# Designing an antibody Fv against region 4 of sigma-70

Target, region 4 of Blautia sigma-70: MPHGSGGGDLSGYAARMDELERKIIKARYKRIQILKEIRDHIERMEDENEKDVLVYRYIRNMKWEDIAVKMNYRRQHVLRIHGKALINFKM

Starting Fv, numbered sequentially along each chain: VH: DVQLVESGGGLVQPGGSRKLSCAASGFSIDEAYMHWVRQAPEMGLEWVAYITGYLNVIYYGDTVKGRFTISRDNPKNTLFLQMTSLRSEDTAMYYCAREDNDPGGAWNALAYWGQGTSVTVSS VL: NIMLTQSPSSLAVSAGERVTMSCKSTQSLYSRWIEYYILAWYQQKPGQSPKLLIYWASIRASGVPDRFTGSGSGTDFTLTINSVQPEDLAVYYCHQDKGHTTFGGGTKLEIK

In silico complex, binder last:
Amino acid sequence: MPHGSGGGDLSGYAARMDELERKIIKARYKRIQILKEIRDHIERMEDENEKDVLVYRYIRNMKWEDIAVKMNYRRQHVLRIHGKALINFKM
Amino acid sequence: DVQLVESGGGLVQPGGSRKLSCAASGFSIDEAYMHWVRQAPEMGLEWVAYITGYLNVIYYGDTVKGRFTISRDNPKNTLFLQMTSLRSEDTAMYYCAREDNDPGGAWNALAYWGQGTSVTVSS
Amino acid sequence: NIMLTQSPSSLAVSAGERVTMSCKSTQSLYSRWIEYYILAWYQQKPGQSPKLLIYWASIRASGVPDRFTGSGSGTDFTLTINSVQPEDLAVYYCHQDKGHTTFGGGTKLEIK
Repeated sequence: MPHGSGGGDLSGYAARMDELERKIIKARYKRIQILKEIRDHIERMEDENEKDVLVYRYIRNMKWEDIAVKMNYRRQHVLRIHGKALINFKM
Repeated sequence: DVQLVESGGGLVQPGGSRKLSCAASGFSIDEAYMHWVRQAPEMGLEWVAYITGYLNVIYYGDTVKGRFTISRDNPKNTLFLQMTSLRSEDTAMYYCAREDNDPGGAWNALAYWGQGTSVTVSS
Repeated sequence: NIMLTQSPSSLAVSAGERVTMSCKSTQSLYSRWIEYYILAWYQQKPGQSPKLLIYWASIRASGVPDRFTGSGSGTDFTLTINSVQPEDLAVYYCHQDKGHTTFGGGTKLEIK
């Protein structure tokens, strides 16, 4: 550990660390709120399959193959739903 | 403390225009869902419009779509409702409201309301 | 749009009585990724702005007395006031935000 002789540097370092921590916390909070806004927008869509594909793909980060298994559709059909979902999602 | 104060109401002629303001304090309006809700005399609540916090997604009620515009001035922490082509049916108390988007808050509910500002559309 | 129908439109009870009122939606209000029903209840006393009572169908907002209880699922929801007080004279509105936000028509509660 430093012997503490650089008080201005140590206090400046502590202030910069505190500011960085506040920025990180604020960024995480903002991410949560943005995801909520996206989820709310998806929820307002009409087609349940389109909502599910968007949630599985972009909120839960699932691969196309895993989405197909979960929804009991062929991968090709999931991709068709996805294309329609993107058109209907428009923000 | 969260506070919402509406202003800009009054008497206006049919076909006229009016811009309502909602001054917010205790939070940043660029981080919250902000709504306008109105209530005609002796009637129920009718949702008018909202704007989302970060992504600025805007929705309007069917009765006002095309005539009203919701907007905000983030530096002034103020929400607006620009009303045009006003009709007698637009006569109402206009409320500004905010969702509580904090973690653990009442998500998707209008936790905070202003006192309202009255608009009367009359010839 | 998801429509909300409240009943009754009005009722009158004596202080201390139990009151229930209904809100029915045209579609389920369940959000599968939030795992809650996106329905709220508001109280509007004469001459005042609405006040949030219940959110997510059953969670009391901060400062709301225990006598107010929300319940229900799917498309059928109930607000109960277990022992009505004179200050509960108000119109009560339900509100959904599962789809584009809408309000019910209201239930007017009068105290005899």

All structures and binding outcomes here are computed, not measured.

1. Can VL I38Y with VL D97S be regarded as beneficial for engaging the target? Result: Yes, it is predicted to be beneficial. VL I38 has no steady contact, whereas the larger tyrosine reaches target E43. The serine gives up a salt bridge to target R44, which therefore seems dispensable. Both replacements enter the running best.

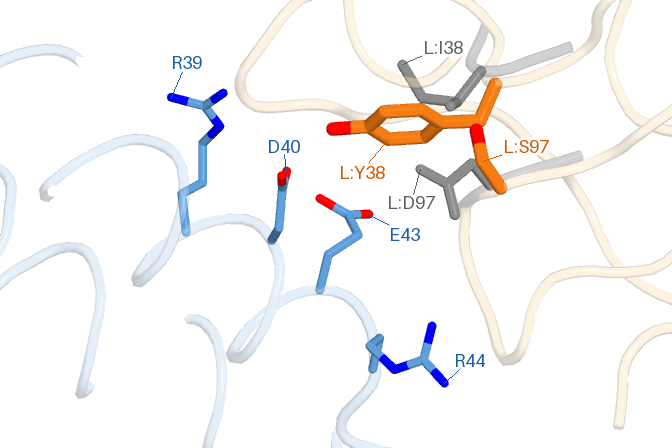
VL I38Y and D97S near target R39, D40, E43 and R44, with old side chains gray, new ones orange and target residues blue. Throughout, dashed lines are the polar contacts of just the one model drawn; only those that persist from model to model count as bonds in the text.

2. Is binding preserved with VH Y33H and VL S31G? Result: No, predicted binding is reduced. Histidine still lies against target E37, but trades the tyrosine's hydrogen bond to target D40 for one to Q33. Glycine lacks the hydroxyl that bonds to target E43. Either loss could matter.

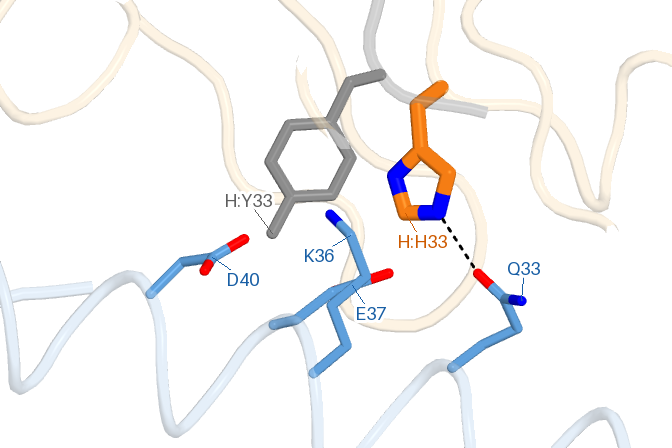
VH Y33H with target Q33, K36, E37 and D40.

3. Is the variant with VH Y54M, VH L55A and VL I34V worse at binding than the running best? Result: Yes, it is predicted to be worse. Methionine and valine keep their predecessors' contacts. Alanine retains a backbone hydrogen bond to target E37 but loses the leucine's packing against target I34, E37 and M91, making it the likeliest cause.

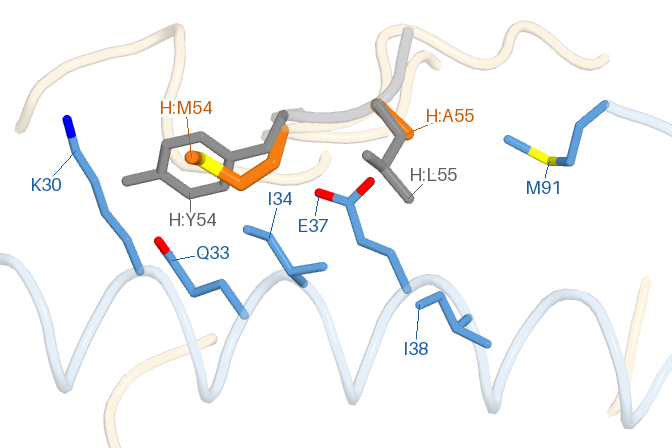
VH Y54M and L55A with target K30, Q33, I34, E37, I38 and M91.

4. How does predicted affinity change with VH Y50N and VH T52F? Result: It falls sharply. VH Y50 and T52 normally hydrogen-bond to and rest against target R44 and E37, respectively. Asparagine is shorter than tyrosine, and phenylalanine is bulky and has no hydroxyl. The variant cannot be placed reliably on the target, so any structural explanation is a guess.

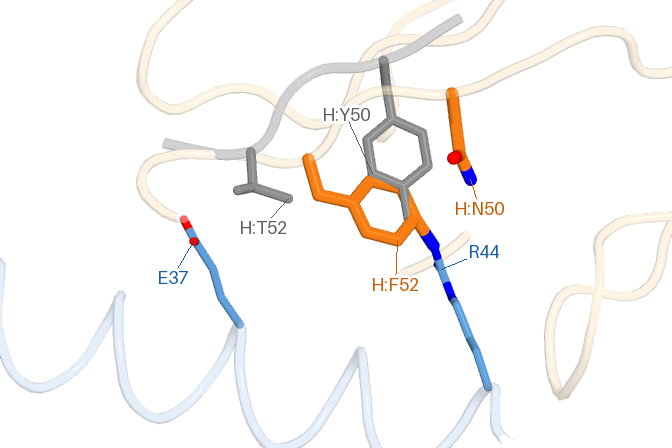
VH Y50N and T52F with target E37 and R44.

5. What is the expected binding outcome of VH N108D with VL R32K? Result: Probably unchanged binding. Aspartate exchanges a hydrogen bond to target D40 for salt bridges to target K36 and R39, but sits near D40's like charge. Lysine keeps the arginine's salt bridge to target D52 and loses the one to E48. Gains and losses may cancel, and neither replacement is kept.

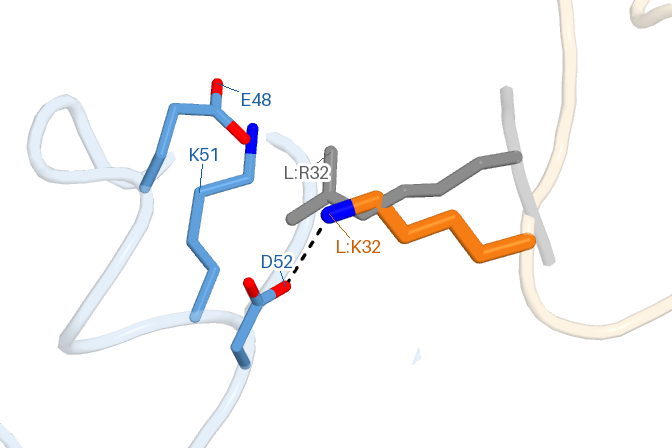
VL R32K with target E48, K51 and D52.

6. Is binding gained or reduced with VL R32S and VL G99S? Result: Reduced, according to the prediction. Short, neutral VL S32 forms neither of the arginine's salt bridges to target E48 and D52. VL S99 loses the glycine's backbone hydrogen bond to target R44, perhaps because a side chain shifts the loop.

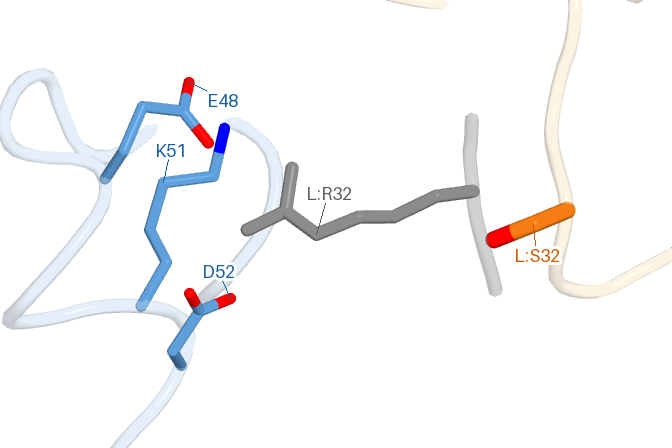
VL R32S with target E48, K51 and D52.

7. Can VH N108D with VL W33F be regarded as beneficial? Result: No, it is predicted to be inconsequential. Aspartate again pairs with target K36 and R39 while sitting close to D40. Phenylalanine keeps the tryptophan's packing on target R39, E43 and V55 and adds I42 and I59. A smaller ring seems tolerated, but the running best stands.

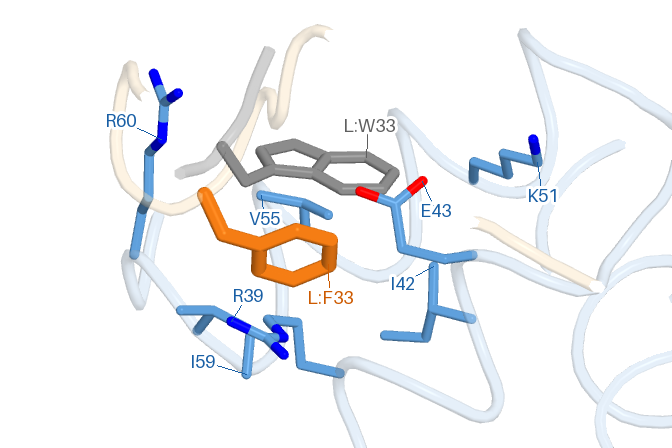
VL W33F with target R39, I42, E43, V55 and I59.

8. Is binding preserved with VH L55R and VL G99I? Result: No, it is expected to be reduced. Like alanine earlier, arginine keeps the backbone bond to target E37 but not the leucine's largely hydrophobic packing. Isoleucine, like serine, loses the backbone bond to target R44.

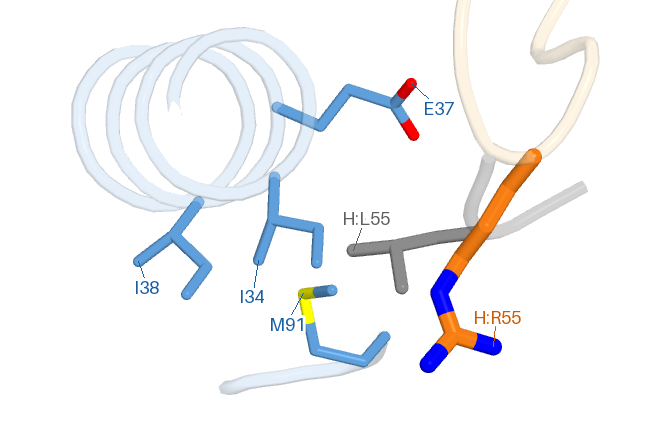
VH L55R with target I34, E37, I38 and M91.

9. Is the variant with VH N101D and VH N108D worse at binding than the running best? Result: Yes, worse in the model. VH D101 gains a salt bridge to target K36 but loses the backbone hydrogen bond to target Q33. VH D108 now pairs only with target R39, still beside D40. Two added acids may be too much negative charge for this spot.

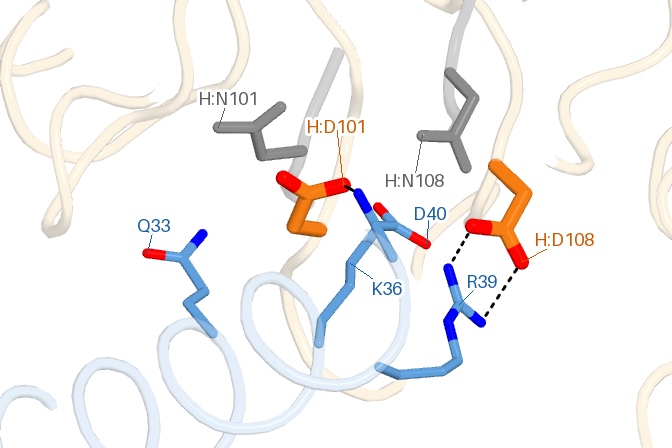
VH N101D and N108D with target Q33, K36, R39 and D40.

10. What happens to predicted affinity with VH Y33K and VL Y38F? Result: It falls. Lysine loses the tyrosine's contacts with target E37 and D40, and its positive charge lands near target R44. Phenylalanine still rests on target E43, so the lysine is the stronger suspect.

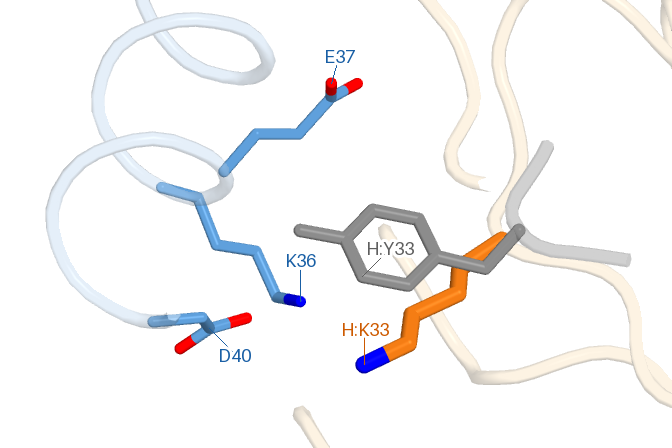
VH Y33K with target K36, E37 and D40.

11. What is the expected binding outcome of VH V57I with VL W33Y? Result: Probably improved binding. Isoleucine packs against target H41, where valine met M91. Tyrosine keeps the tryptophan's contacts with target E43 and V55, swaps R39 for K51, and hydrogen-bonds to both the side chain and backbone of target D52. Phenylalanine cannot make those bonds, so the hydroxyl may help, though it is not tested alone. Both replacements join the running best.

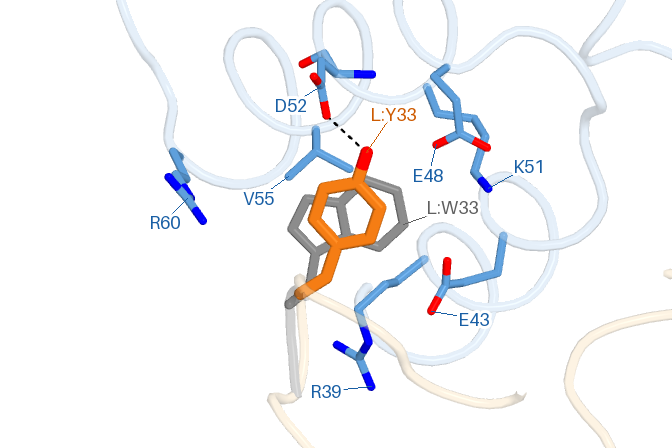
VL W33Y with target R39, E43, K51, D52 and V55.

12. Is binding gained or reduced with VH E31W, VH Y33D and VH Y59F? Result: Predicted binding is reduced. Tryptophan settles against target K26 and Y29, which the glutamate only grazes. Aspartate bonds to target Q33 and K36 but faces the like charges of E37 and D40, the tyrosine's partners. Phenylalanine loses VH Y59's hydrogen bond to target H41 and its packing on R44 and M91. Losing the two tyrosines plausibly outweighs the new contacts.

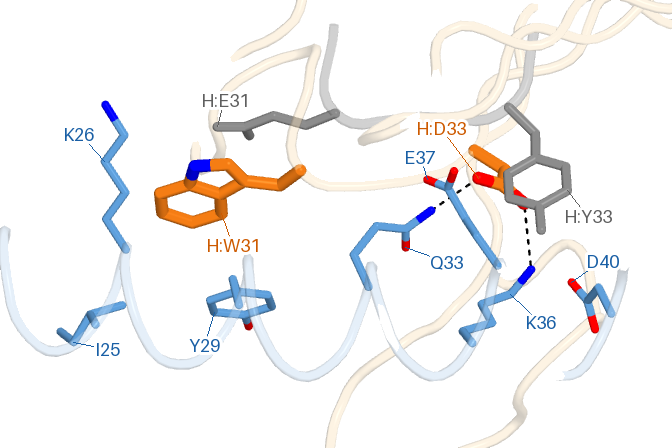
VH E31W and Y33D with target K26, Y29, Q33, K36, E37 and D40.

13. Can VL R32N with VL Y38R be regarded as beneficial? Result: No, it is predicted to be detrimental. VL R38 keeps the tyrosine's packing on target E43 and forms salt bridges to D40 and E43, but asparagine loses hold of target E48 and D52. Together with the serine and lysine variants, this suggests that VL position 32 needs a long, positive side chain.

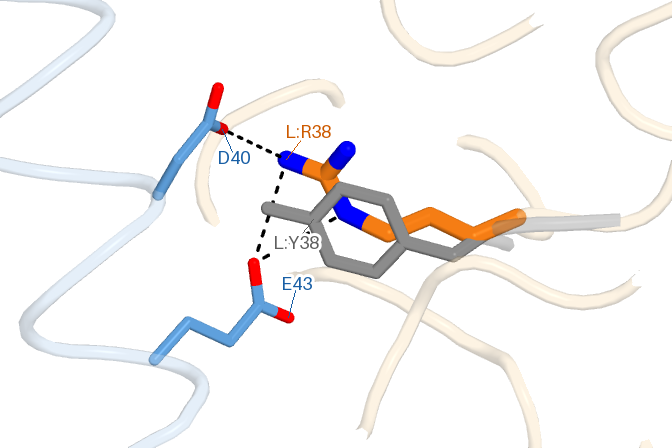
VL Y38R with target D40 and E43.

14. Is binding preserved with VH N108T and VL G99S? Result: No, modelled binding is reduced. Threonine loses the asparagine's hydrogen bond to target D40 and only brushes K36. Serine again forfeits the backbone bond to target R44, a loss shared by every variant replacing this glycine.

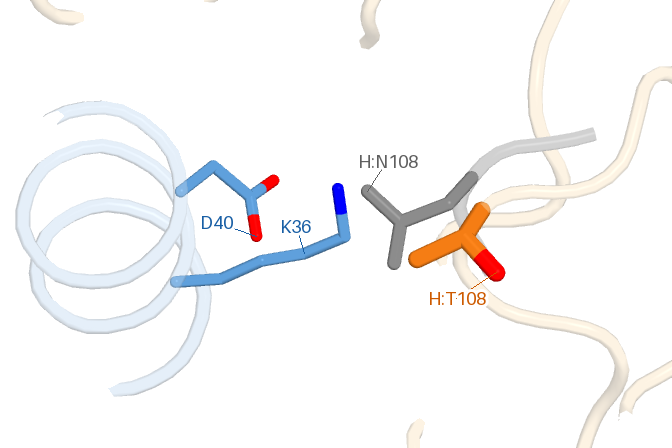
VH N108T with target K36 and D40.

15. Is the variant with VH P103Y, VH N108D and VL H100T worse at binding than the running best? Result: No, it is predicted to be better. Aspartate trades the hydrogen bond to target D40 for a salt bridge to K36. Tyrosine drops the proline's packing on target Y29, although the backbone of VH E31 now bonds to that residue. Threonine makes no steady contact, and the histidine hardly did. Earlier variants with VH N108D bring no gain, so the contacts do not clearly explain this one. All three replacements are carried forward.

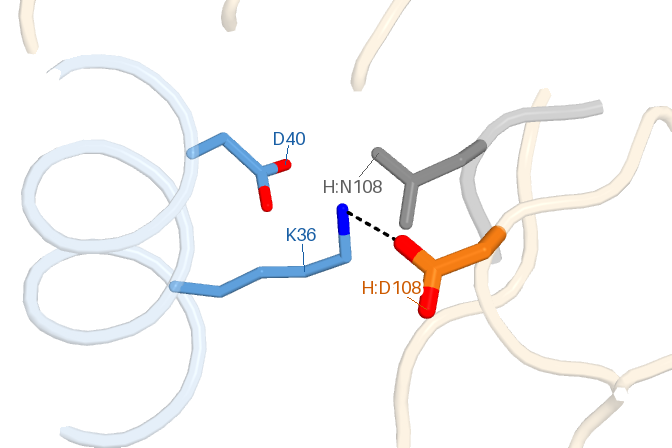
VH N108D with target K36 and D40.

16. How does predicted affinity respond to VH A32Y with VH N101D? Result: It falls. Like the alanine, the tyrosine makes only a glancing contact. Aspartate again gains a salt bridge to target K36 and loses the backbone bond to Q33. Since VH E99 and D108 already pair with that lysine in the running best, a third acid may add little.

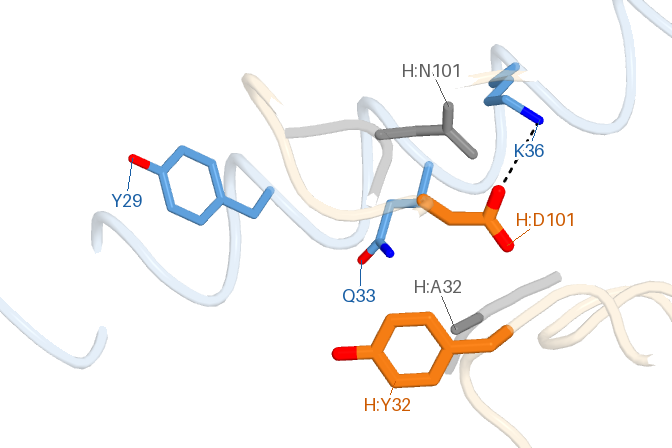
VH A32Y and N101D with target Y29, Q33 and K36.

The overall best comes from trial 15 and carries VH V57I, P103Y and N108D with VL W33Y, I38Y, D97S and H100T. It is predicted to bind far better than the starting Fv, with moderate confidence in the modelled interface.

Final Fv: VH: DVQLVESGGGLVQPGGSRKLSCAASGFSIDEAYMHWVRQAPEMGLEWVAYITGYLNIIYYGDTVKGRFTISRDNPKNTLFLQMTSLRSEDTAMYYCAREDNDYGGAWDALAYWGQGTSVTVSS VL: NIMLTQSPSSLAVSAGERVTMSCKSTQSLYSRYIEYYYLAWYQQKPGQSPKLLIYWASIRASGVPDRFTGSGSGTDFTLTINSVQPEDLAVYYCHQSKGTTTFGGGTKLEIK

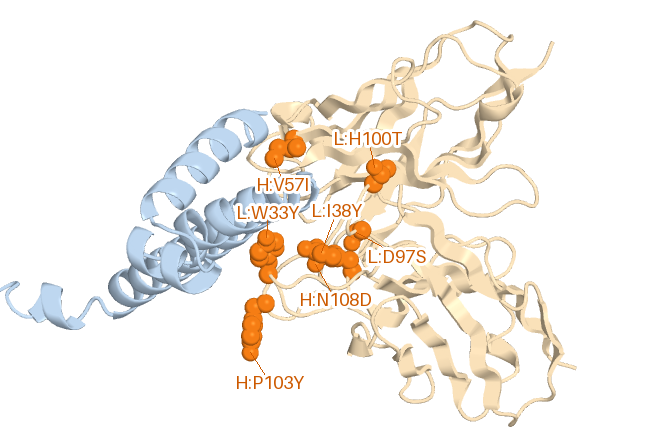
The final complex, with the target pale blue, the binder pale orange and side chains that differ from the start as orange spheres.

What does this target want from a binder? The predictions favor tyrosines that combine packing with hydrogen bonds: VH Y33 at target E37 and D40, VH Y50 and Y59 around target H41 and R44, VL Y38 at target E43, and VL Y33 at target D52. They also favor small, polar VH T52 beside target E37, and hydrophobic VH L55 and I57 along the target's I38, H41 and M91. Target E48 and D52 appear to want a positive side chain at VL 32, while target K36 accepts acids at VH 99 and 108.

The predictions argue against replacing VH Y50 and T52 together, putting a charge at VH 33 or 55, adding an acid at VH 101, or giving VL G99 a side chain. Because the replacements come in groups, these preferences remain inferences, but a new salt bridge repeatedly fails to improve predicted binding when established contacts are lost alongside it.